Minibinder variants against a RelE/ParE family toxin

The starting design is an 82-residue minibinder that lays its four-stranded sheet against a bacterial RelE/ParE family toxin from a type II toxin-antitoxin system.

Target sequence: MTYRVEVSRSAARAFERAPKADRLRLERAVDALSKNPRPPGKLVKAIQGSKDAFLRMRVGNCRLTYEVDDTNRMVLILGIIHRKDLEEWLRQRH

Starting design: MLTFRFMLLAEMPSGRWRVVFLERRKFEDLEAGLRQMERRAFEYIKEFKKEGATEFVIFATDEKTGKTWRKKIDEEDIKRFQ

Predicted starting complex, target first:
């Protein structure tokens, strides 16, 4: 069973600007999330910040932040952020 | 043969972009691949326009090099491939 994937406007722009080394990893991450939005291990962490928990996936030097809506079988990618910028991104979403 | 990843995005009424498909395909070159995958994208455009989609973008990524091309799909492009 697969999840539909939607990408915020800002995340889509970030994908377009990503270094080419990260683009393939990001595309593979999107495909993987559609199949299993909650993979085991240390790849994904839950982050406080919404009525549904945010999740963060490590993708090369980028972090992919997203929410999961199990009722509608959807993953919403909120951001694609360089690892150095993640704390600022999270602060701005308060 | 070159391996490409194609991703079709549709802008939905929410302002978010729906991933319509993400497919790994082999073609002799990018131009042949884009032409065929744009035709495949048109199969989805009618359904997604019924859901309120307003804009469609296809990304093609060369799997070996990571180089990515972006093309906005519009009615002029549809006419060119009919």
């Amino acid at each position: 069973m697969t999840y539909r994937v939607e990408v915020s406007r800002s995340a889509a722009r970030a994908f377009e600007r990503a270094p080419k080394a990260d683009r393939l990893r990001l595309e593979r991450a999107v495909d993987a999330l559609s199949k299993n939005p909650r993979p085991p291990g240390k790849l994904v962490k839950a982050i406080q910040g919404s009525k549904d928990a945010f999740l963060r996936m490590r993708v090369g030097n980028c972090r992919l932040t997203y929410e999961v809506d199990d009722t509608n079988r959807m993953v919403l990618i909120l951001g694609i952020i360089h690892r150095k910028d993640l704390e600022e991104w999270l602060r701005q979403r308060h | 043969m070159l391996t490409f990843r194609f991703m079709l995005l549709a802008e939905m009424p929410s302002g978010r972009w729906r991933v319509v498909f993400l497919e790994r395909r082999k073609f002799e070159d990018l131009e042949a691949g884009l032409r065929q995958m744009e035709r495949r994208a048109f199969e989805y455009i009618k359904e997604f326009k019924k859901e309120g989609a307003t804009e469609f973008v296809i990304f093609a990524t060369d799997e070996k090099t990571g180089k990515t091309w972006r093309k906005k799909i519009d009615e002029e492009d549809i006419k060119r491939f009919q």

The binder's second strand pairs with a target strand, through backbone hydrogen bonds from W17 to target V7 and from V19 to target V5. Binder M7, L22, F59, T61 and E63 rest against a helical face that includes target F15, L24 and E27. Salt bridges join binder E11 to target R9, binder R16 and R18 to target E6, and binder R70 to target E16. All structures and outcomes here are computed predictions, and no binding has been measured. Every swap is in the binder, and target residues are labelled as such.

1. G15L with E63I ranks far lower than the starting design. Beforehand, G15 on strand 2 only grazes target R9, and the loop residue E63 lies against target L24. The variant cannot be placed reliably on the target, so there are no new contacts to read. Glycine may allow a backbone shape that leucine resists, but either swap could be responsible.

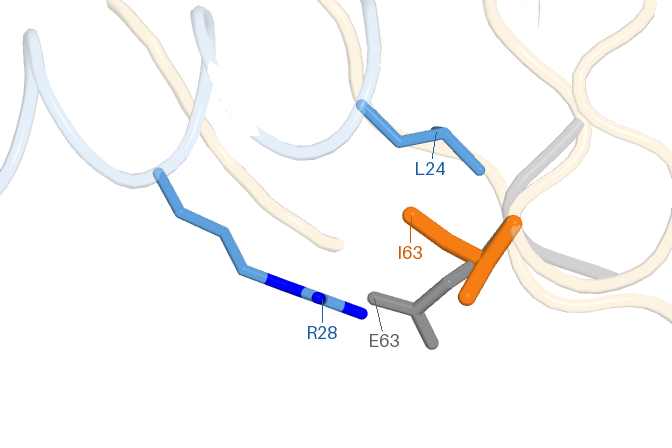
E63I beside target L24 and R28, with the old side chain in gray, the new one in orange and target residues in blue. Dashes in these pictures mark polar contacts in a single prediction; the description keeps to bonds found in a majority of the models.

2. With L22V and E63D, predicted affinity falls sharply. On strand 2, L22 touches target E27 and D31, whereas valine keeps only D31. The shorter D63 hardly reaches target L24. Binder V19 picks up target V30, but shortening both side chains probably loosens the fit against the helical face.

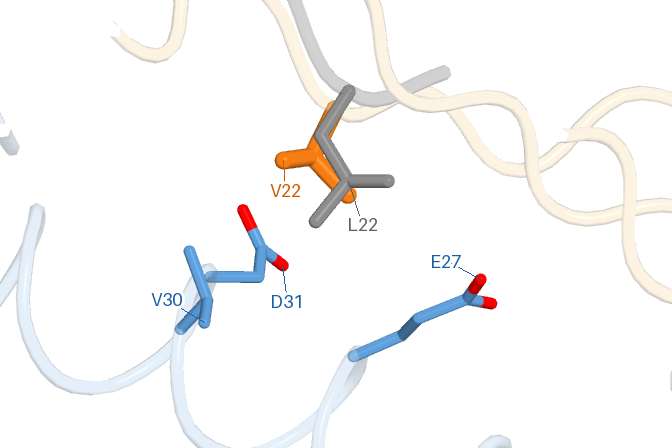
L22V with target E27, V30 and D31.

3. A32E and R80K leave the ranking about the same. They sit on the binder's first and second helices, and neither position has a lasting contact with the target before or after. Binder W17 gains a contact with target A12 to no evident benefit, and the starting design is kept.

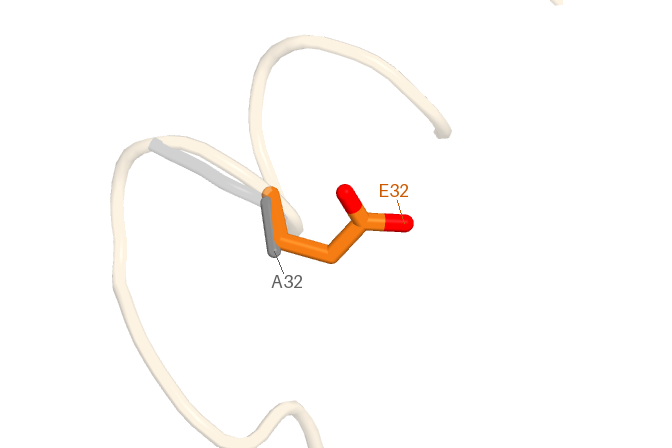
A32E, with no target residue near enough to show.

4. The predicted effect of E11R with R70M is strongly negative. E11 on strand 1 originally pairs with target R9, and R70 on strand 4 with target E16. The variant has no dependable bound arrangement. Putting a positive charge beside a target arginine while removing the partner of a target glutamate is a plausible cause, though the swaps cannot be weighed separately.

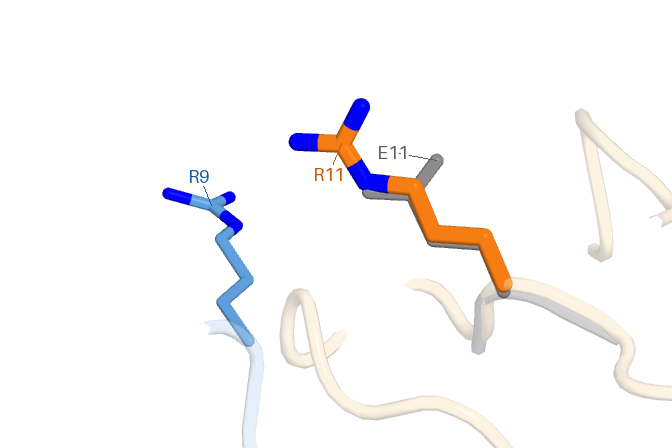
E11R and target R9.

5. Predicted affinity decreases with F59N and R70H. The F59 ring on strand 3 covers target F15 and E16, while the small, polar asparagine only brushes target F15 and R23. Histidine, shorter than arginine and mostly uncharged, loses the salt bridge to target E16. Lost packing and lost charge pairing may both contribute.

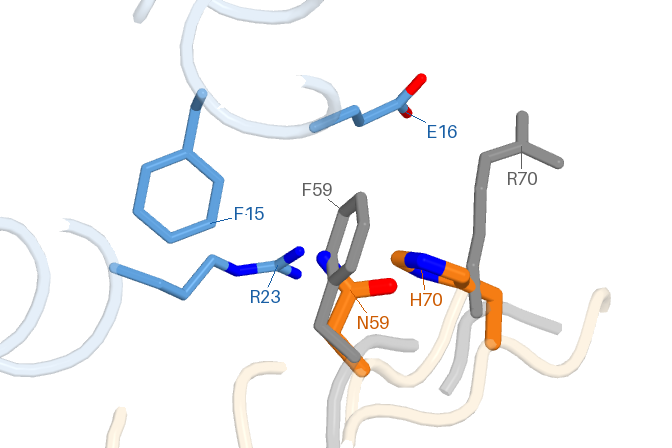
F59N and R70H with target F15, E16 and R23.

6. E11P alone ranks lower. The salt bridge to target R9 disappears and proline offers no replacement, although binder W17 now touches target A12. Proline also lacks the backbone NH used in sheet hydrogen bonding, so the cost may come from disturbing strand 1 as well as from losing the charge.

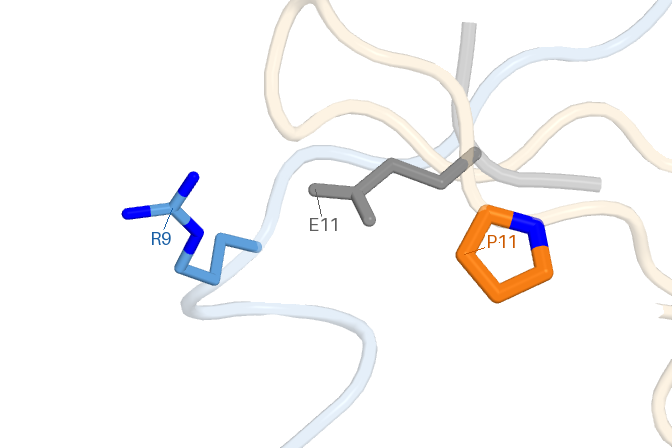
E11P shown with target R9.

7. With K67D, predicted affinity rises. K67 on strand 4 has no stable partner on the target, but aspartate forms a salt bridge with target K20. As this is the only swap, the gain belongs to it, most likely because an acid suits the neighbouring lysine better than another positive charge does. This variant becomes the best design so far.

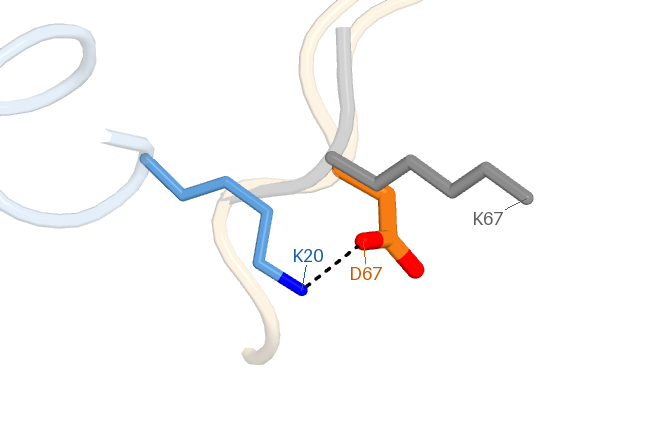
K67D beside target K20.

8. W17Y with L22N ranks higher than the K67D design. Tyrosine keeps the backbone pairing with target V7, packs against target R9 and A12, and hydrogen-bonds to that arginine. L22, which in the K67D design lies on target E27 and V30, gives way to an amide that hydrogen-bonds to the backbone of target E27. Binder R5 also gains a salt bridge to target D31. The added polar contacts may explain the gain, and both swaps are carried forward.

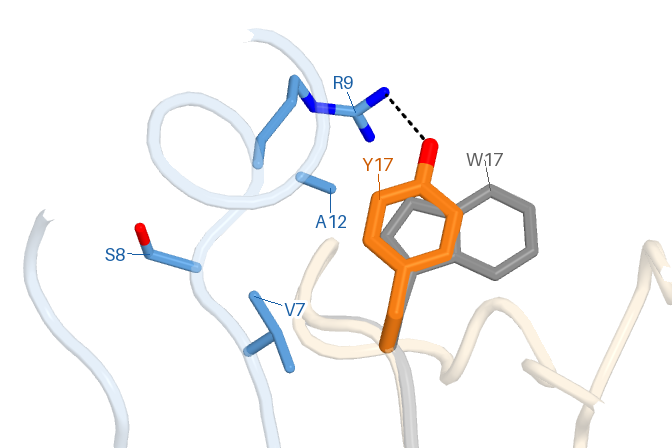
W17Y with target V7, S8, R9 and A12.

9. R5K and R70S bring a large decrease in predicted affinity. On strand 1, lysine still lies along target L24 and E27 but lacks arginine's salt bridge to target D31. Serine at 70 no longer engages target E16, and binder Y17 loses its hydrogen bond to target R9. The retained packing apparently cannot make up for these polar losses.

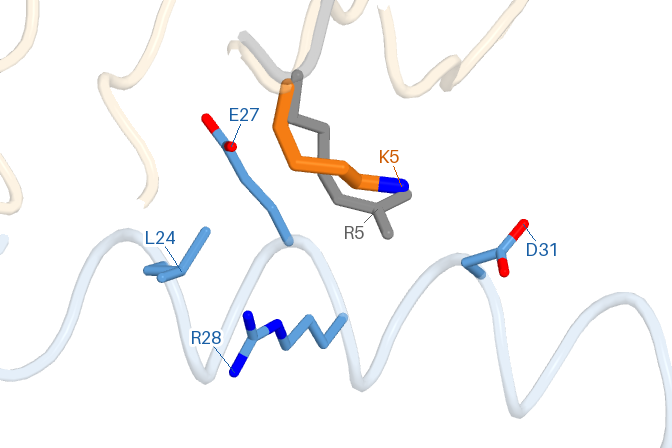
R5K among target L24, E27, R28 and D31.

10. For M7Q with V19W, the predicted effect is negative. Tryptophan preserves the strand pairing and packing with target V5 and extends to target V7, F15 and V30. On strand 1, glutamine keeps methionine's contact with target E27 but not with target F15. Binder R5 also leaves target L24, while T61 adds packing with target E27. The indole may crowd the site, or losing methionine may outweigh what it adds.

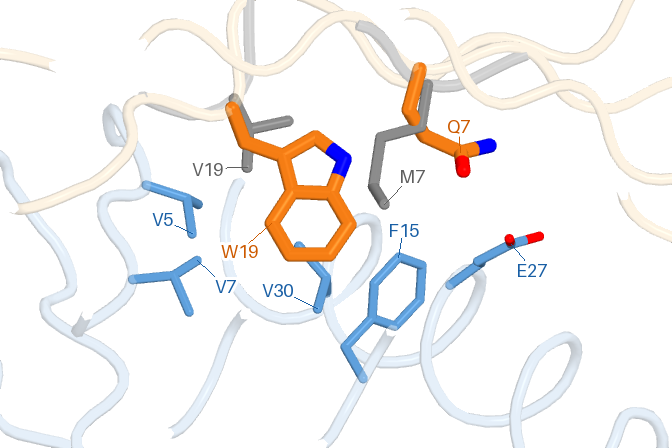
V19W and M7Q with target V5, V7, F15, E27 and V30.

11. Predicted affinity is essentially unchanged by S14Y. This loop serine only skims target E6, and tyrosine finds no lasting partner. Elsewhere, binder G15 gains a backbone hydrogen bond with target R9 and N22 touches target D31, without moving the ranking. The swap is not kept.

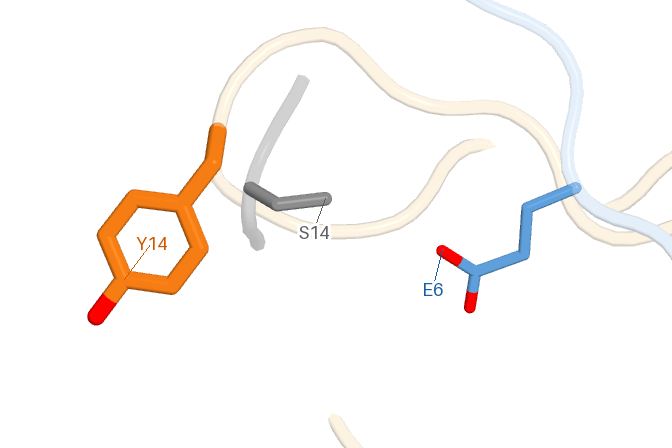
S14Y shown with target E6.

12. R16Q plus N22S ranks much lower. On strand 2, glutamine lies against target E6, S8 and L76 but cannot reproduce arginine's salt bridge to target E6. Serine loses asparagine's hydrogen bond to the target E27 backbone, and the bridge from binder R5 to target D31 goes too. Weaker anchoring at both ends of this stretch is a likely explanation.

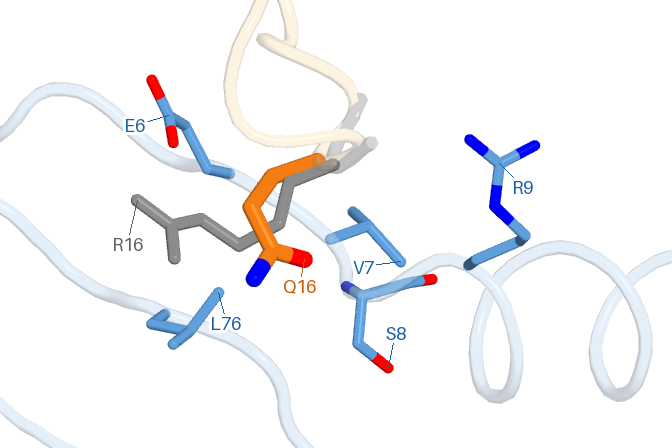
R16Q with target E6, V7, S8, R9 and L76.

13. The predicted effect of R70K is neutral. Lysine maintains the salt bridge to target E16 and also packs against that residue. This suggests that a long, positively charged side chain is sufficient here, without a specific need for arginine. The best design so far retains R70.

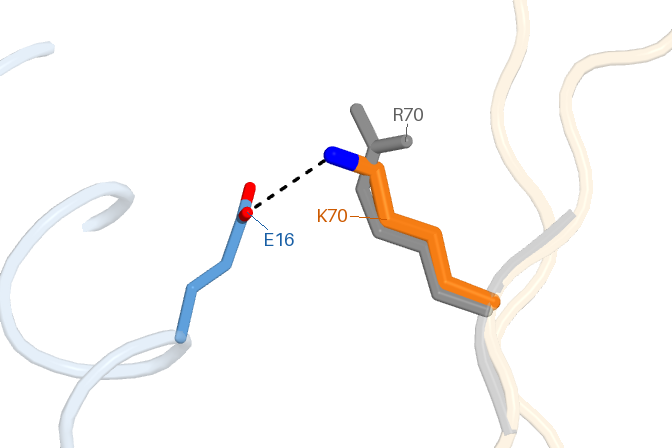
R70K and target E16.

14. T61I makes predicted affinity fall. Threonine on strand 3 touches target L24 and hydrogen-bonds to target E27. Isoleucine spreads across target R23, L24 and E27 but has no hydroxyl. The hydrogen bond appears to be worth more than extra nonpolar surface next to this glutamate.

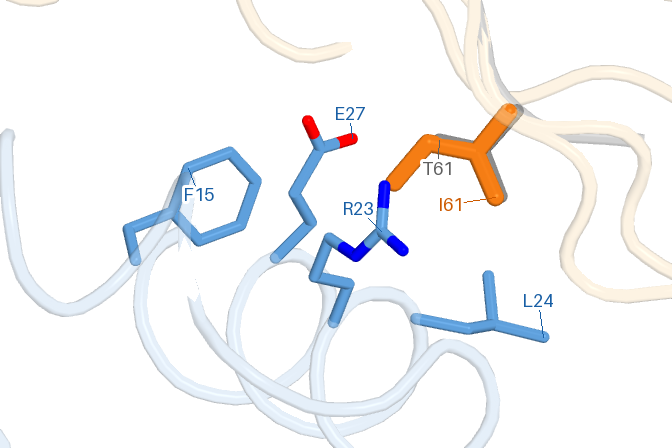
T61I among target F15, R23, L24 and E27.

15. E11D with F59Y ranks about level with the best design so far. Aspartate still pairs with target R9, and tyrosine keeps the ring against target F15 and E16 while adding a hydrogen bond to the latter. Binder S14 and R16 gain contacts with target E6, as does G15 with target R9. Both swaps seem to preserve the useful chemistry, but the additions bring no clear gain and neither swap is kept.

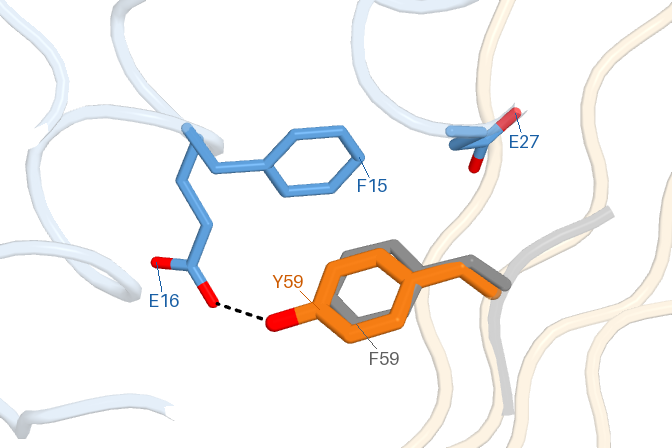
F59Y with target F15, E16 and E27.

16. With R18I and G66A, predicted affinity increases. R18 on strand 2 bridges to target E6 but sits close to the like charge of target R4. Isoleucine packs against both, and binder E51 on helix 1 now pairs with target R4. On strand 4, alanine rests on target K20 and L24, where glycine scarcely reached the lysine. Binder N22 adds contact with target D31, while R5 leaves target L24, and E11 and Y17 lose their polar links to target R9. Relieved repulsion and closer packing may both help, and the two swaps are carried forward.

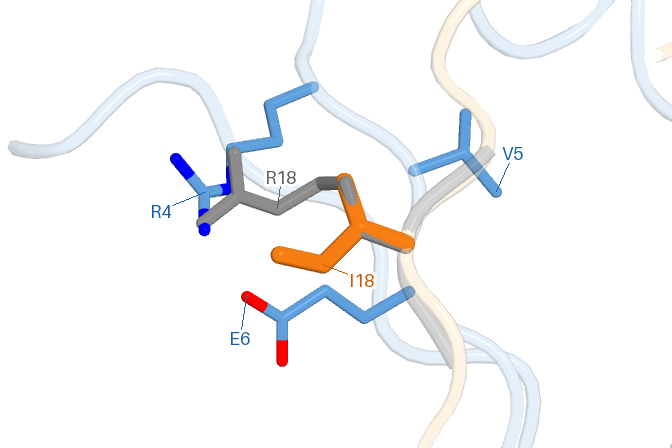
R18I beside target R4, V5 and E6.

17. E51D with R70I has a negative predicted effect. The shorter aspartate no longer reaches target R4, and isoleucine gives up the salt bridge to target E16. Binder E11 and Y17 re-engage target R9 and T68 hydrogen-bonds to target R23, but these contacts apparently do not offset the lost charge pairs.

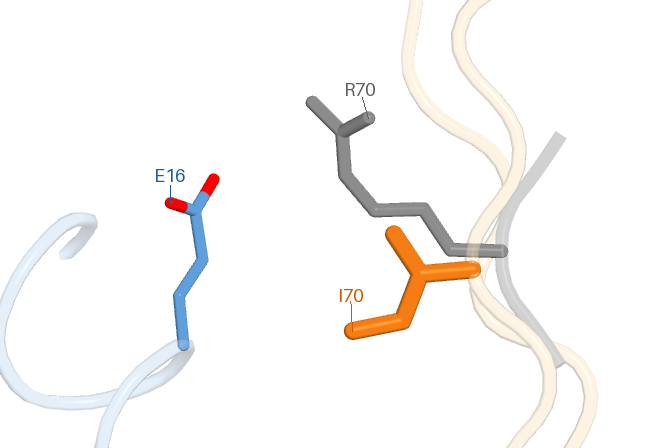
R70I shown with target E16.

18. Predicted affinity drops steeply with S14I. The loop serine has only a glancing contact with target R9, and the variant yields no trustworthy placement on the target. The contacts do not explain this. Since tyrosine was tolerated here in an earlier background, size alone is an unlikely cause, and the loop may instead resist a side chain branched next to the backbone.

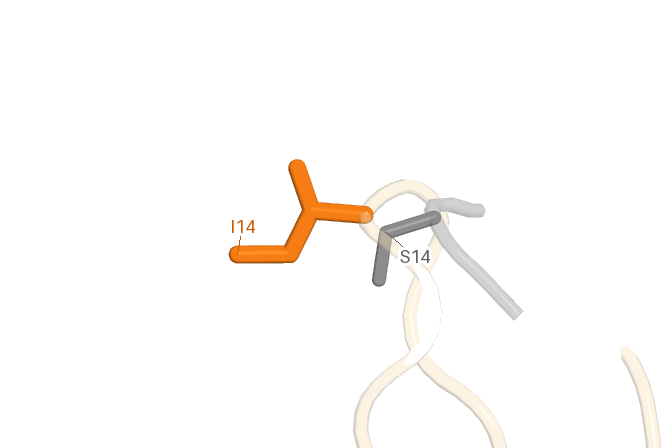
S14I, with no target residue close enough to draw.

The best design overall is variant 16, which carries W17Y, R18I, L22N, G66A and K67D. It ranks far higher than the starting design, and its interface is predicted with confidence.

Final design: MLTFRFMLLAEMPSGRYIVVFNERRKFEDLEAGLRQMERRAFEYIKEFKKEGATEFVIFATDEKTADTWRKKIDEEDIKRFQ

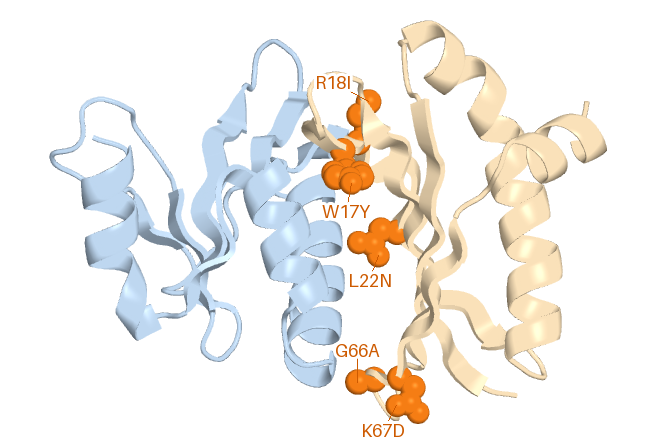
The final complex, with the target in pale blue, the binder in pale orange and side chains that differ from the start as orange spheres.

Against this target, the predictions favor a sheet that pairs its backbone with target V5 and V7 through binder positions 19 and 17. They also favor nonpolar cover for target F15, supplied by M7 and an aromatic ring at 59, either phenylalanine or tyrosine.

Around that core, the favored design matches the target's charges: binder R5 with target D31, R16 with target E6, E51 with target R4, E63 with target R28, D67 with target K20, and R70 with target E16. The acid at 67 is the only gain isolated by a single swap. Lysine also serves at 70, and every variant without a long positive side chain there ranks lower, though each carries a second swap. Either acid is tolerated at 11, but the final design does without its bridge to target R9.

Near target E27, the predictions favor hydrogen-bonding side chains, threonine at 61 and asparagine at 22. The support for N22 is shared with Y17, just as the support for an uncharged I18 beside target R4 is shared with A66 against target K20 and L24.

The predictions argue against proline at 11 and isoleucine at 14 or 61. Less directly, from paired swaps, they discourage shortening the acids at 51 and 63, replacing G15 with leucine, and combining a bulky residue at 19 with a polar one at 7. Touching more of the target does not by itself raise predicted affinity, particularly when a well-matched polar contact is given up in exchange.